The binder covers a stretch of loops and short helices on a short-chain dehydrogenase/reductase (SDR) family oxidoreductase from Pseudomonadota. This surface mixes exposed backbone, small polar side chains, hydrophobic patches and scattered charges. Every structure here is modelled, so read each effect on binding as a prediction.

Target sequence: MKLEGKVAIITGAAQGIGAGVAREFLAEGCRVMIADIQKDKGAALAAELGGSDVCRFCECDVTRSDQVQALLDATVAAWGVIHIVVCNSGISRNGTILEISEEDFDEVIAVNLKGAFLVGRAGARWMVDNGVHGAIINMSSINAVICSPTIVPYAVSKGGLNQLTAVMALGLAPHGIRVNGVGPGSIDTELLSKIFSTDPDAMRGILSRTPMQRLGTAKEIGRICVFLASEDSSYMTGQTIYADGGRLKLAYNVPVKEQADG

Starting binder sequence: GVNYDEFELREGVEVLNERVEYYKNDEKMIKKLISLVVELIKEVDEKGEKKQFLKVLKKLLEVYDDEEAKKFYEEVIKEL

The two are predicted to dock like this:
């Protein structure tokens, strides 16, 4: 088991990719503290995943430094150590540069960028103070590198997160702490499934830009996080790994819309 | 309630908006999308997520005059 005896905090872990990371960490012998603002959903997931011996839940708003500290304290109270921190909490507020409000911009930056800073810094502080040579993983996105006109604060936050990964990696390397990121492409999710059930043809746009001709899975992202948390990546720090089905390397295949004269 | 993570919202909203444009002359499909988006707005508790789907519904209502969905839109907006 690649994470045998390790203790991890995973934020935004009540659902989606974060829950997938939790499942894969537990499968590798890791104990997991699931952190999320969704109290009922997070507690239910922790119970499902094996109960308090191996998986616990802590309600945490990552934009609040006092709640971030309480999350660390709860993890140490449960298992005595923190080896791994996965900063996965995030939100999206879509809008063009002319439409996006200052409030929506600020909210996305606070959760996606400042929240990762607060959780990552608190984790790193604990590890340094306790002599733990741990790992920090920031959940980025291909939207740190490529954009559309409607993802203004989201793209900015993920670009900033890649630089946070780099600068933390440089500062923490002397302490034996590695910091890396994961940038998912298009992932199979419940919302996309509902859209596809209503309009099966809707997937065409995504697949036209995805050489592998399918969506990725939360499990596949979780396996990359296992790699980045494990000794298999012991010489990697400051890197963001993209898992996107080939999307970032594709220069063409943008659909040409028919004229809108209908 | 239901909440969707960042990857779901970011891509799902983009896909929905693209489909509104694609189907702007297809009354049957626009009606299906209106029904889906109304359901999504009802399911979601978080205000910011509701606002994202309300923007999609507004675009749908610009393409197709659905009196019931228009009333729903106006009522939800008042509560935000």
């Amino acid at each position: 088991m690649k994470l045998e005896g390790k203790v991890a905090i995973i934020t935004g872990a009540a659902q989606g990719i974060g829950a997938g990371v939790a499942r894969e960490f537990l499968a590798e012998g890791c104990r997991v503290m699931i952190a999320d603002i969704q109290k009922d959903k997070g507690a239910a997931l922790a119970a499902e995943l094996g109960g308090s011996d191996v998986c616990r839940f802590c309600e945490c708003d990552v934009t609040r430094s006092d709640q971030v500290q309480a999350l660390l304290d709860a993890t140490v109270a449960a298992w005595g150590v923190i080896h791994i921190v996965v900063c996965n909490s995030g939100i999206s507020r879509n809008g063009t540069i002319l439409e996006i409000s200052e409030e929506d911009f600020d909210e996305v930056i606070a959760v996606n960028l400042k929240g990762a800073f607060l959780v990552g810094r608190a984790g790193a502080r604990w590890m340094v103070d306790n002599g733990v040579h741990g790992a920090i993983i920031n959940m980025s996105s291909i939207n740190a590198v490529i954009c559309s006109p409607t993802i203004v604060p989201y793209a900015v936050s993920k670009g900033g997160l890649n630089q946070l990964t780099a600068v933390m990696a440089l500062g923490l390397a002397p302490h034996g702490i590695r910091v890396n990121g994961v940038g998912p492409g298009s992932i199979d999710t419940e919302l996309l499934s509902k859209i596809f059930s209503t309009d099966p043809d809707a997937m065409r746009g995504i697949l036209s830009r995805t050489p592998m001709q399918r969506l990725g899975t939360a499990k596949e992202i979780g396996r990359i996080c296992v790699f980045l948390a494990s000794e298999d990546s012991s010489y990697m720090t400051g890197q963001t790994i993209y898992a996107d089905g080939g999307r970032l390397k594709l220069a063409y295949n943008v659909p040409v819309k028919e004229q809108a004269d209908g | 309630g239901v909440n969707y993570d960042e990857f779901e919202l970011r891509e799902g909203v983009e896909v929905l908006n693209e489909r509104v444009e694609y189907y702007k002359n297809d009354e049957k499909m626009i009606k299906k999308l209106i029904s889906l988006v109304v359901e999504l707005i009802k399911e979601v508790d978080e205000k910011g997520e509701k606002k994202q789907f309300l923007k999609v519904l507004k675009k749908l209502l610009e393409v197709y005059d659905d009196e019931e969905a228009k009333k729903f839109y106006e009522e939800v907006i008042k509560e935000l």

The binder's first helix makes most of the contacts, joined by the loop before it and by the second and third helices. Each variant is compared with the parent, the best design so far.

The first variant changes asparagine 25 to lysine, leucine 40 to aspartate and glutamate 46 to alanine, and predicted binding is weaker. Binder Leu40, in the second helix, rests against target Leu191, whereas aspartate forms a salt bridge with target Lys194. The charge pair may not repay the lost hydrophobic contact. The other two positions lie in loops and have little contact with the target.

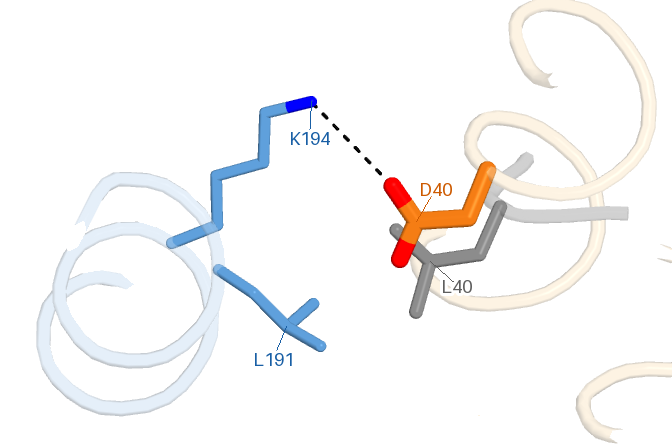
Leucine 40 to aspartate near target Leu191 and Lys194, with the old side chain gray, the new one orange and target residues blue. Dashes in these pictures mark polar contacts in a single prediction; the discussion ignores those that don't recur across predictions.

Changing aspartate 5 to asparagine, leucine 16 to asparagine and glutamine 52 to leucine is predicted to be highly deleterious. The model cannot place this variant reliably, so only the old contacts offer clues. Binder Leu16, in the first helix, covers target Ile195, which a polar amide suits poorly. Binder Gln52, in the third helix, hydrogen-bonds to the backbone of target Asn94, as a leucine side chain cannot. Asp5, in the binder's opening loop, only grazes the target.

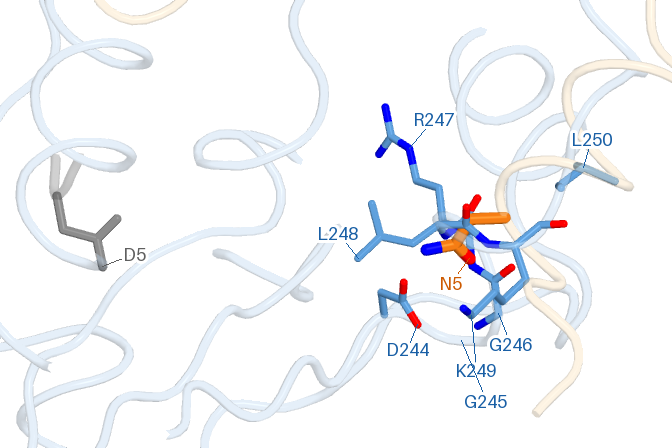
Aspartate 5 to asparagine, laid onto the parent's pose, with target Asp244 through Leu250.

With asparagine 17 to tyrosine and glutamine 52 to glutamate, the modelled interaction gets stronger. Binder Asn17, in the first helix, has no lasting contact, but the larger tyrosine reaches target Thr150, a plausible source of the gain. Binder Glu52 keeps glutamine's contacts with target Arg93 and Asn94, though it brings a like charge near target Asp104. Both substitutions enter the parent.

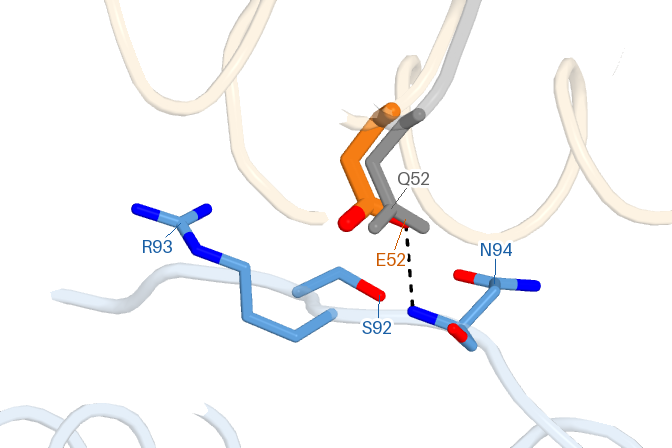
Glutamine 52 to glutamate beside target Ser92, Arg93 and Asn94.

A variant with tyrosine 22 to arginine and leucine 40 to lysine is much less likely to bind, by the model. Lysine gives up the contact with target Leu191 and puts a positive charge in the neighborhood of target Lys194. Binder Tyr4 also loses its hold on both, suggesting a wider disturbance. In the first helix, position 22 loses only a glancing contact with target Asp201.

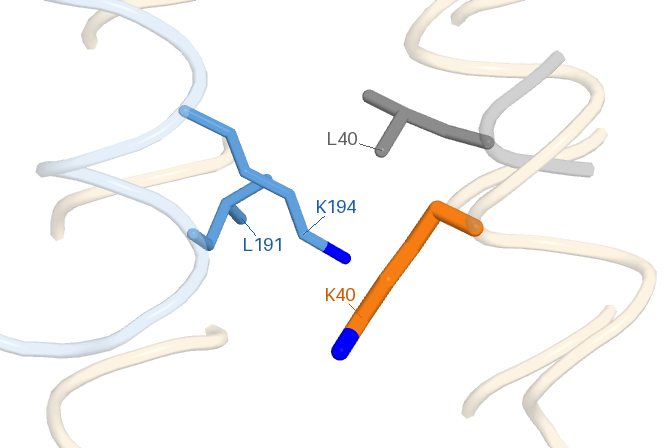
Leucine 40 to lysine with target Leu191 and Lys194.

Three first-helix substitutions, glutamate 8 to arginine, glutamate 14 to glutamine and glutamate 18 to threonine, are together predicted to be very harmful. Binder Glu8 hydrogen-bonds to the backbone of target Glu190 and Leu191. A carboxylate can accept bonds from backbone NH groups, while arginine's side chain is a donor and here keeps only a contact with Leu191. Binder Tyr4 shifts off the same patch. Binder Gln14 retains the bond to target Ser148, and position 18 has little to lose, so suspicion falls on Arg8.

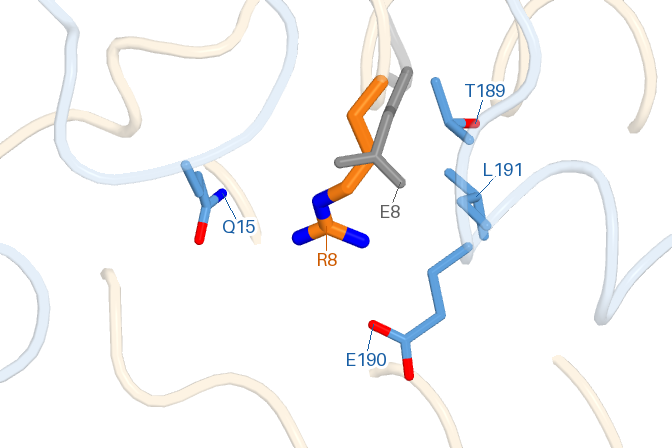
Glutamate 8 to arginine among target Gln15, Thr189, Glu190 and Leu191.

Combining glutamate 8 to arginine, leucine 16 to tyrosine and leucine 40 to threonine makes predicted binding far weaker. No trustworthy complex emerges. The parent's contacts with the target's backbone at Glu190 and Leu191, and with the Ile195 and Leu191 side chains, are all at risk together, so the damage cannot be apportioned.

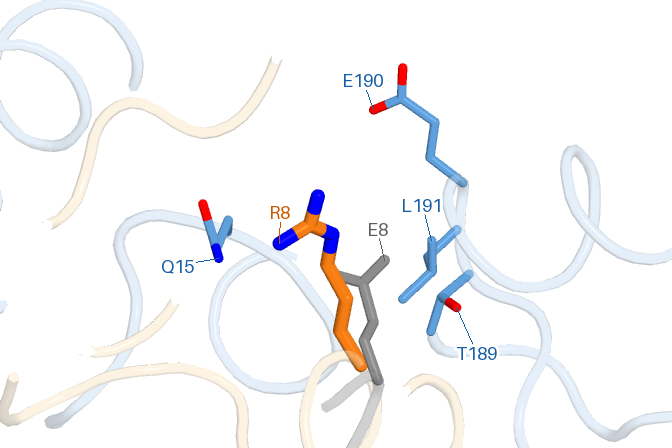
Glutamate 8 to arginine in this variant, with target Thr189 through Leu191 and Gln15.

Next come glutamate 14 to arginine and lysine 59 to glutamate, a pair predicted to be deleterious. Binder Arg14 loses the hydrogen bond to target Ser148 and approaches the like-charged target Arg209. In the third helix, binder Glu59 forfeits lysine's salt bridge with target Glu99. Either charge reversal could explain the decline.

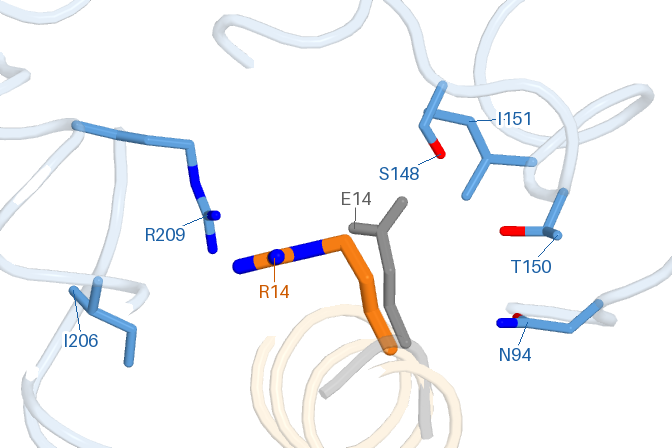
Glutamate 14 to arginine near target Ser148, Thr150, Ile151 and Arg209.

For glutamate 8 to arginine, tyrosine 23 to phenylalanine and lysine 32 to arginine, the modelled interaction gets much weaker. Binder Arg8 again lacks the backbone bonds, and binder Tyr4 is again displaced. In the first helix, Phe23 still touches target Asp199 but has no hydroxyl to bond with it. A new bond from second-helix Arg32 to the backbone of target Thr198 evidently does not compensate.

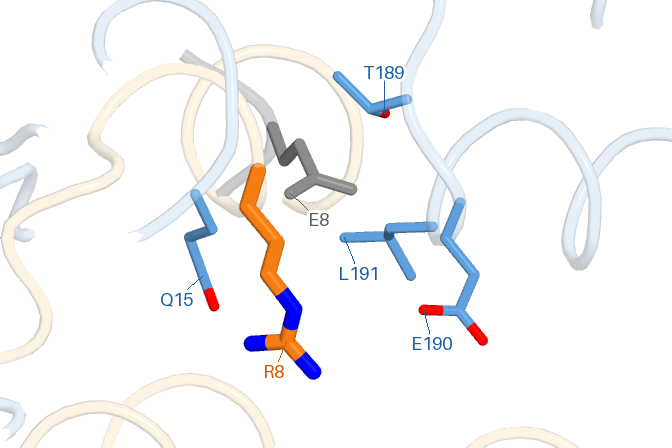
Glutamate 8 to arginine, shown with target Gln15, Thr189, Glu190 and Leu191.

Glutamate 11 to serine with leucine 16 to arginine leaves the binder far less likely to bind, by the model. Its placement becomes uncertain. In the parent's first helix, Glu11 hydrogen-bonds to target Ser186 and lies against target Leu192, a reach serine probably cannot match. Arginine, meanwhile, replaces the hydrophobic partner of target Ile195 with a charged one.

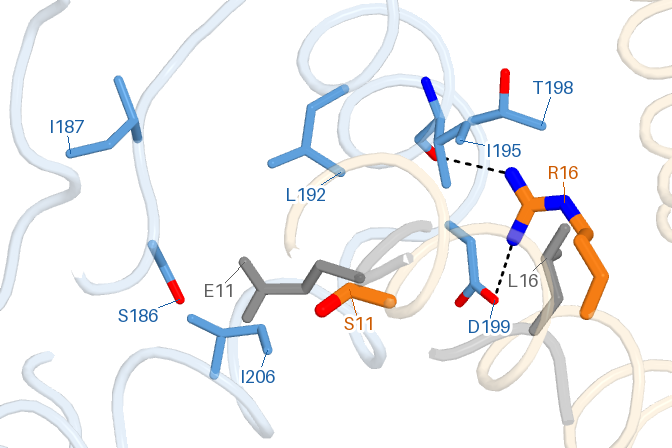
Glutamate 11 to serine and leucine 16 to arginine, with target Ser186, Leu192, Ile195 and their neighbors.

The set of valine 2 to lysine, glutamate 6 to alanine and arginine 10 to alanine is predicted to be beneficial. In the first helix, Ala6 still touches target Gly90 and Ile91 but surrenders glutamate's hydrogen bonds and its salt bridge with target Lys158. Binder Ala10 keeps contact with target Tyr154, and its backbone bonds to target Asn94. Lys2, in the opening loop, merely brushes target Lys41. Lost contacts do not explain a gain, but the long charged side chains may be costly to fit and strip of water here. All three substitutions are carried forward.

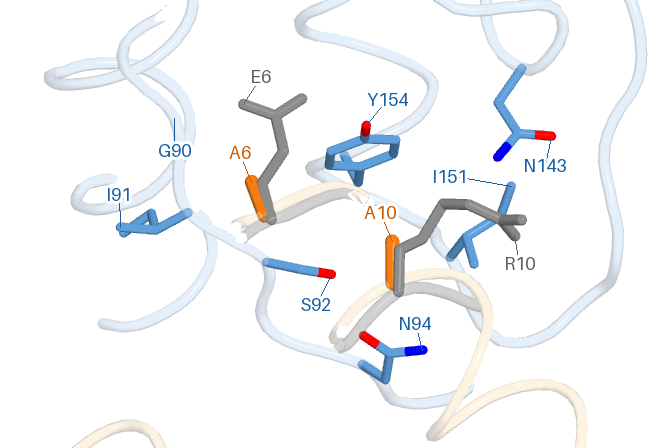
Glutamate 6 and arginine 10, each changed to alanine, with target Gly90, Ile91, Asn94, Tyr154 and nearby residues.

Predicted binding is stronger with phenylalanine 7 to histidine, glutamate 14 to aspartate and glutamate 46 to serine. First-helix His7 preserves the ring contacts with target Ile17 and Pro184, trades target Ser141 for Ile187, and adds a hydrogen bond to the backbone of target Gly185. The shorter binder Asp14 keeps the bonds to target Ser148 and Thr150 while settling against target Ile151. Either could help, whereas binder Ser46 stays clear of the target. This variant becomes the parent.

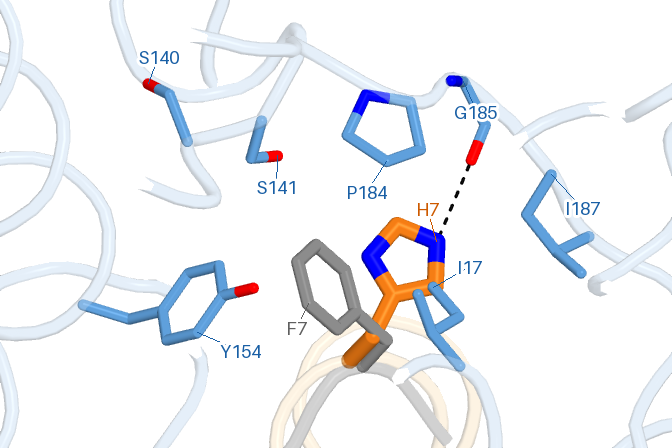
Phenylalanine 7 to histidine among target Ile17, Pro184, Gly185 and Ile187.

Substituting alanine 10 to isoleucine and lysine 55 to isoleucine is predicted to be harmful. Binder Ile10 touches target Ser92 and Ile151 as well as Tyr154, but its backbone bond to target Asn94 disappears, perhaps because the bulk nudges the helix. Third-helix Ile55 loses lysine's bond to the Asn94 backbone and its salt bridge with target Asp104.

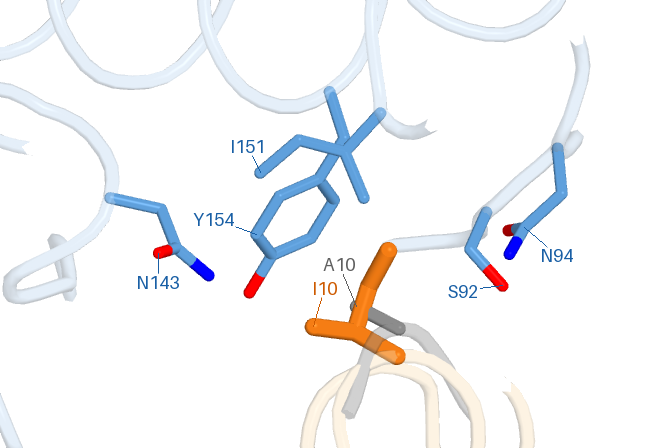
Alanine 10 to isoleucine with target Ser92, Asn94, Ile151 and Tyr154.

With asparagine 3 to glutamine, tyrosine 4 to leucine and alanine 10 to glutamate, the modelled interaction gets weaker. In the opening loop, Gln3 drops the hydrogen bond to target Gln38, and Leu4 loses tyrosine's contacts with target Glu190, Leu191 and Lys194. Binder Glu10 gains a bond to target Asn143 but, like isoleucine, loses the one to Asn94. That fits a preference for a small residue, although the loop's losses could suffice.

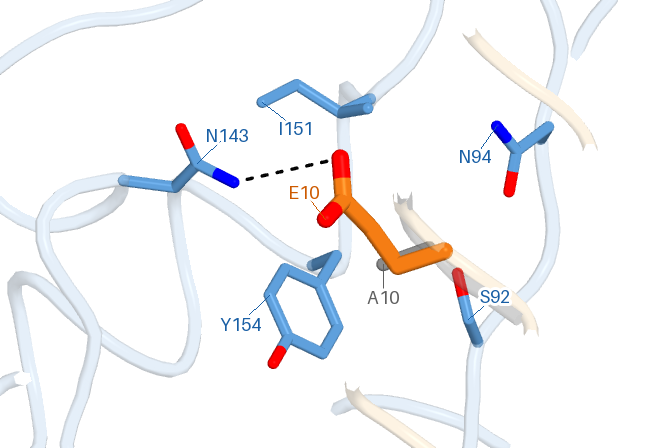
Alanine 10 to glutamate with target Ser92, Asn94, Asn143 and Tyr154.

Tyrosine 23 to asparagine plus glutamate 52 to glutamine is predicted to be neutral. Binder Asn23 keeps the hydrogen bond to target Asp199 without the ring contact. Binder Gln52 adds bonds to target Ser92 and Asn94 and removes the like charge near target Asp104. Both positions may be tolerant, or the effects may cancel. The parent is retained.

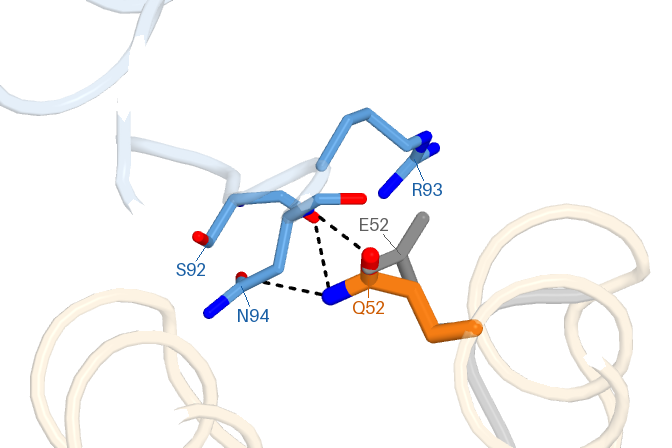
Glutamate 52 to glutamine beside target Ser92, Arg93 and Asn94.

In the second helix, leucine 33 to phenylalanine and leucine 36 to asparagine are jointly predicted to be very harmful. Binder Leu36 nestles against target Lys194, Ile195 and Thr198, while asparagine only skims Thr198, so lost hydrophobic cover is the likely cause. Binder Phe33 has no persistent target contact, though its bulk could disturb the binder's own fold.

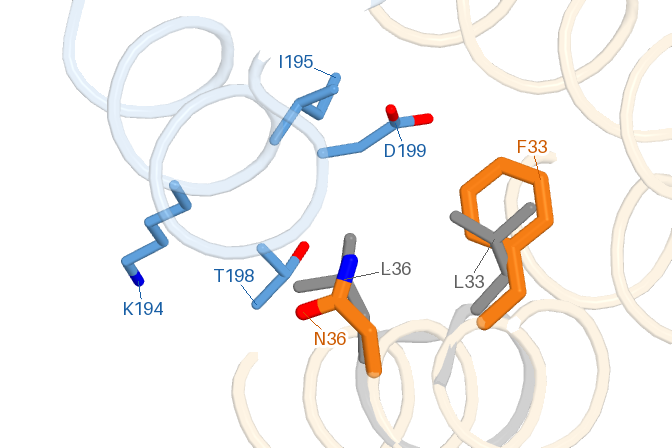
Leucine 36 to asparagine and leucine 33 to phenylalanine near target Lys194, Ile195, Thr198 and Asp199.

The best design overall carries Lys2, Ala6, His7, Ala10, Asp14, Tyr17, Ser46 and Glu52. Its interface is modelled with confidence, and its predicted binding is far stronger than the starting binder's.

Final binder sequence: GKNYDAHELAEGVDVLYERVEYYKNDEKMIKKLISLVVELIKEVDSKGEKKEFLKVLKKLLEVYDDEEAKKFYEEVIKEL

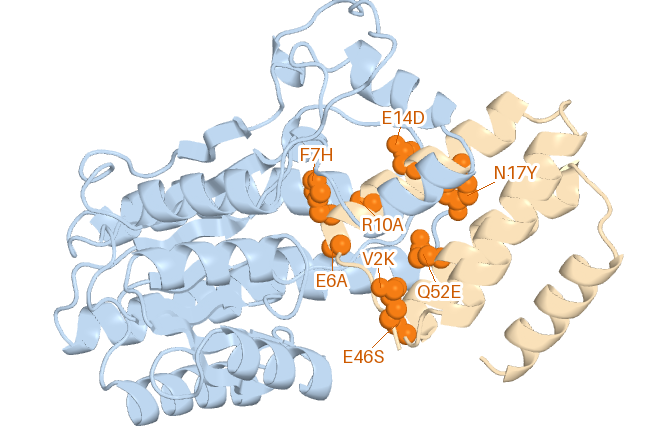
The final complex, with the target pale blue, the binder pale orange and side chains that differ from the start as orange spheres.

Because substitutions always come in groups, the lessons for single positions are inferences. The predictions favor leucines at binder positions 16, 36 and 40 over target Leu191 and Ile195, supported by binder Tyr4 and by Glu8 bonding to the target's backbone. Along the first helix they favor alanines at 6 and 10, a hydrogen-bonding ring at 7, glutamate at 11, a short acid at 14 and tyrosine at 17. Binder Lys55 and Lys59 suit target Asp104 and Glu99, while positions 23 and 52 appear to accept more than one polar side chain. The predictions argue against arginine at 8 or 14, bulk at 10, and polar or charged replacements for the three leucines.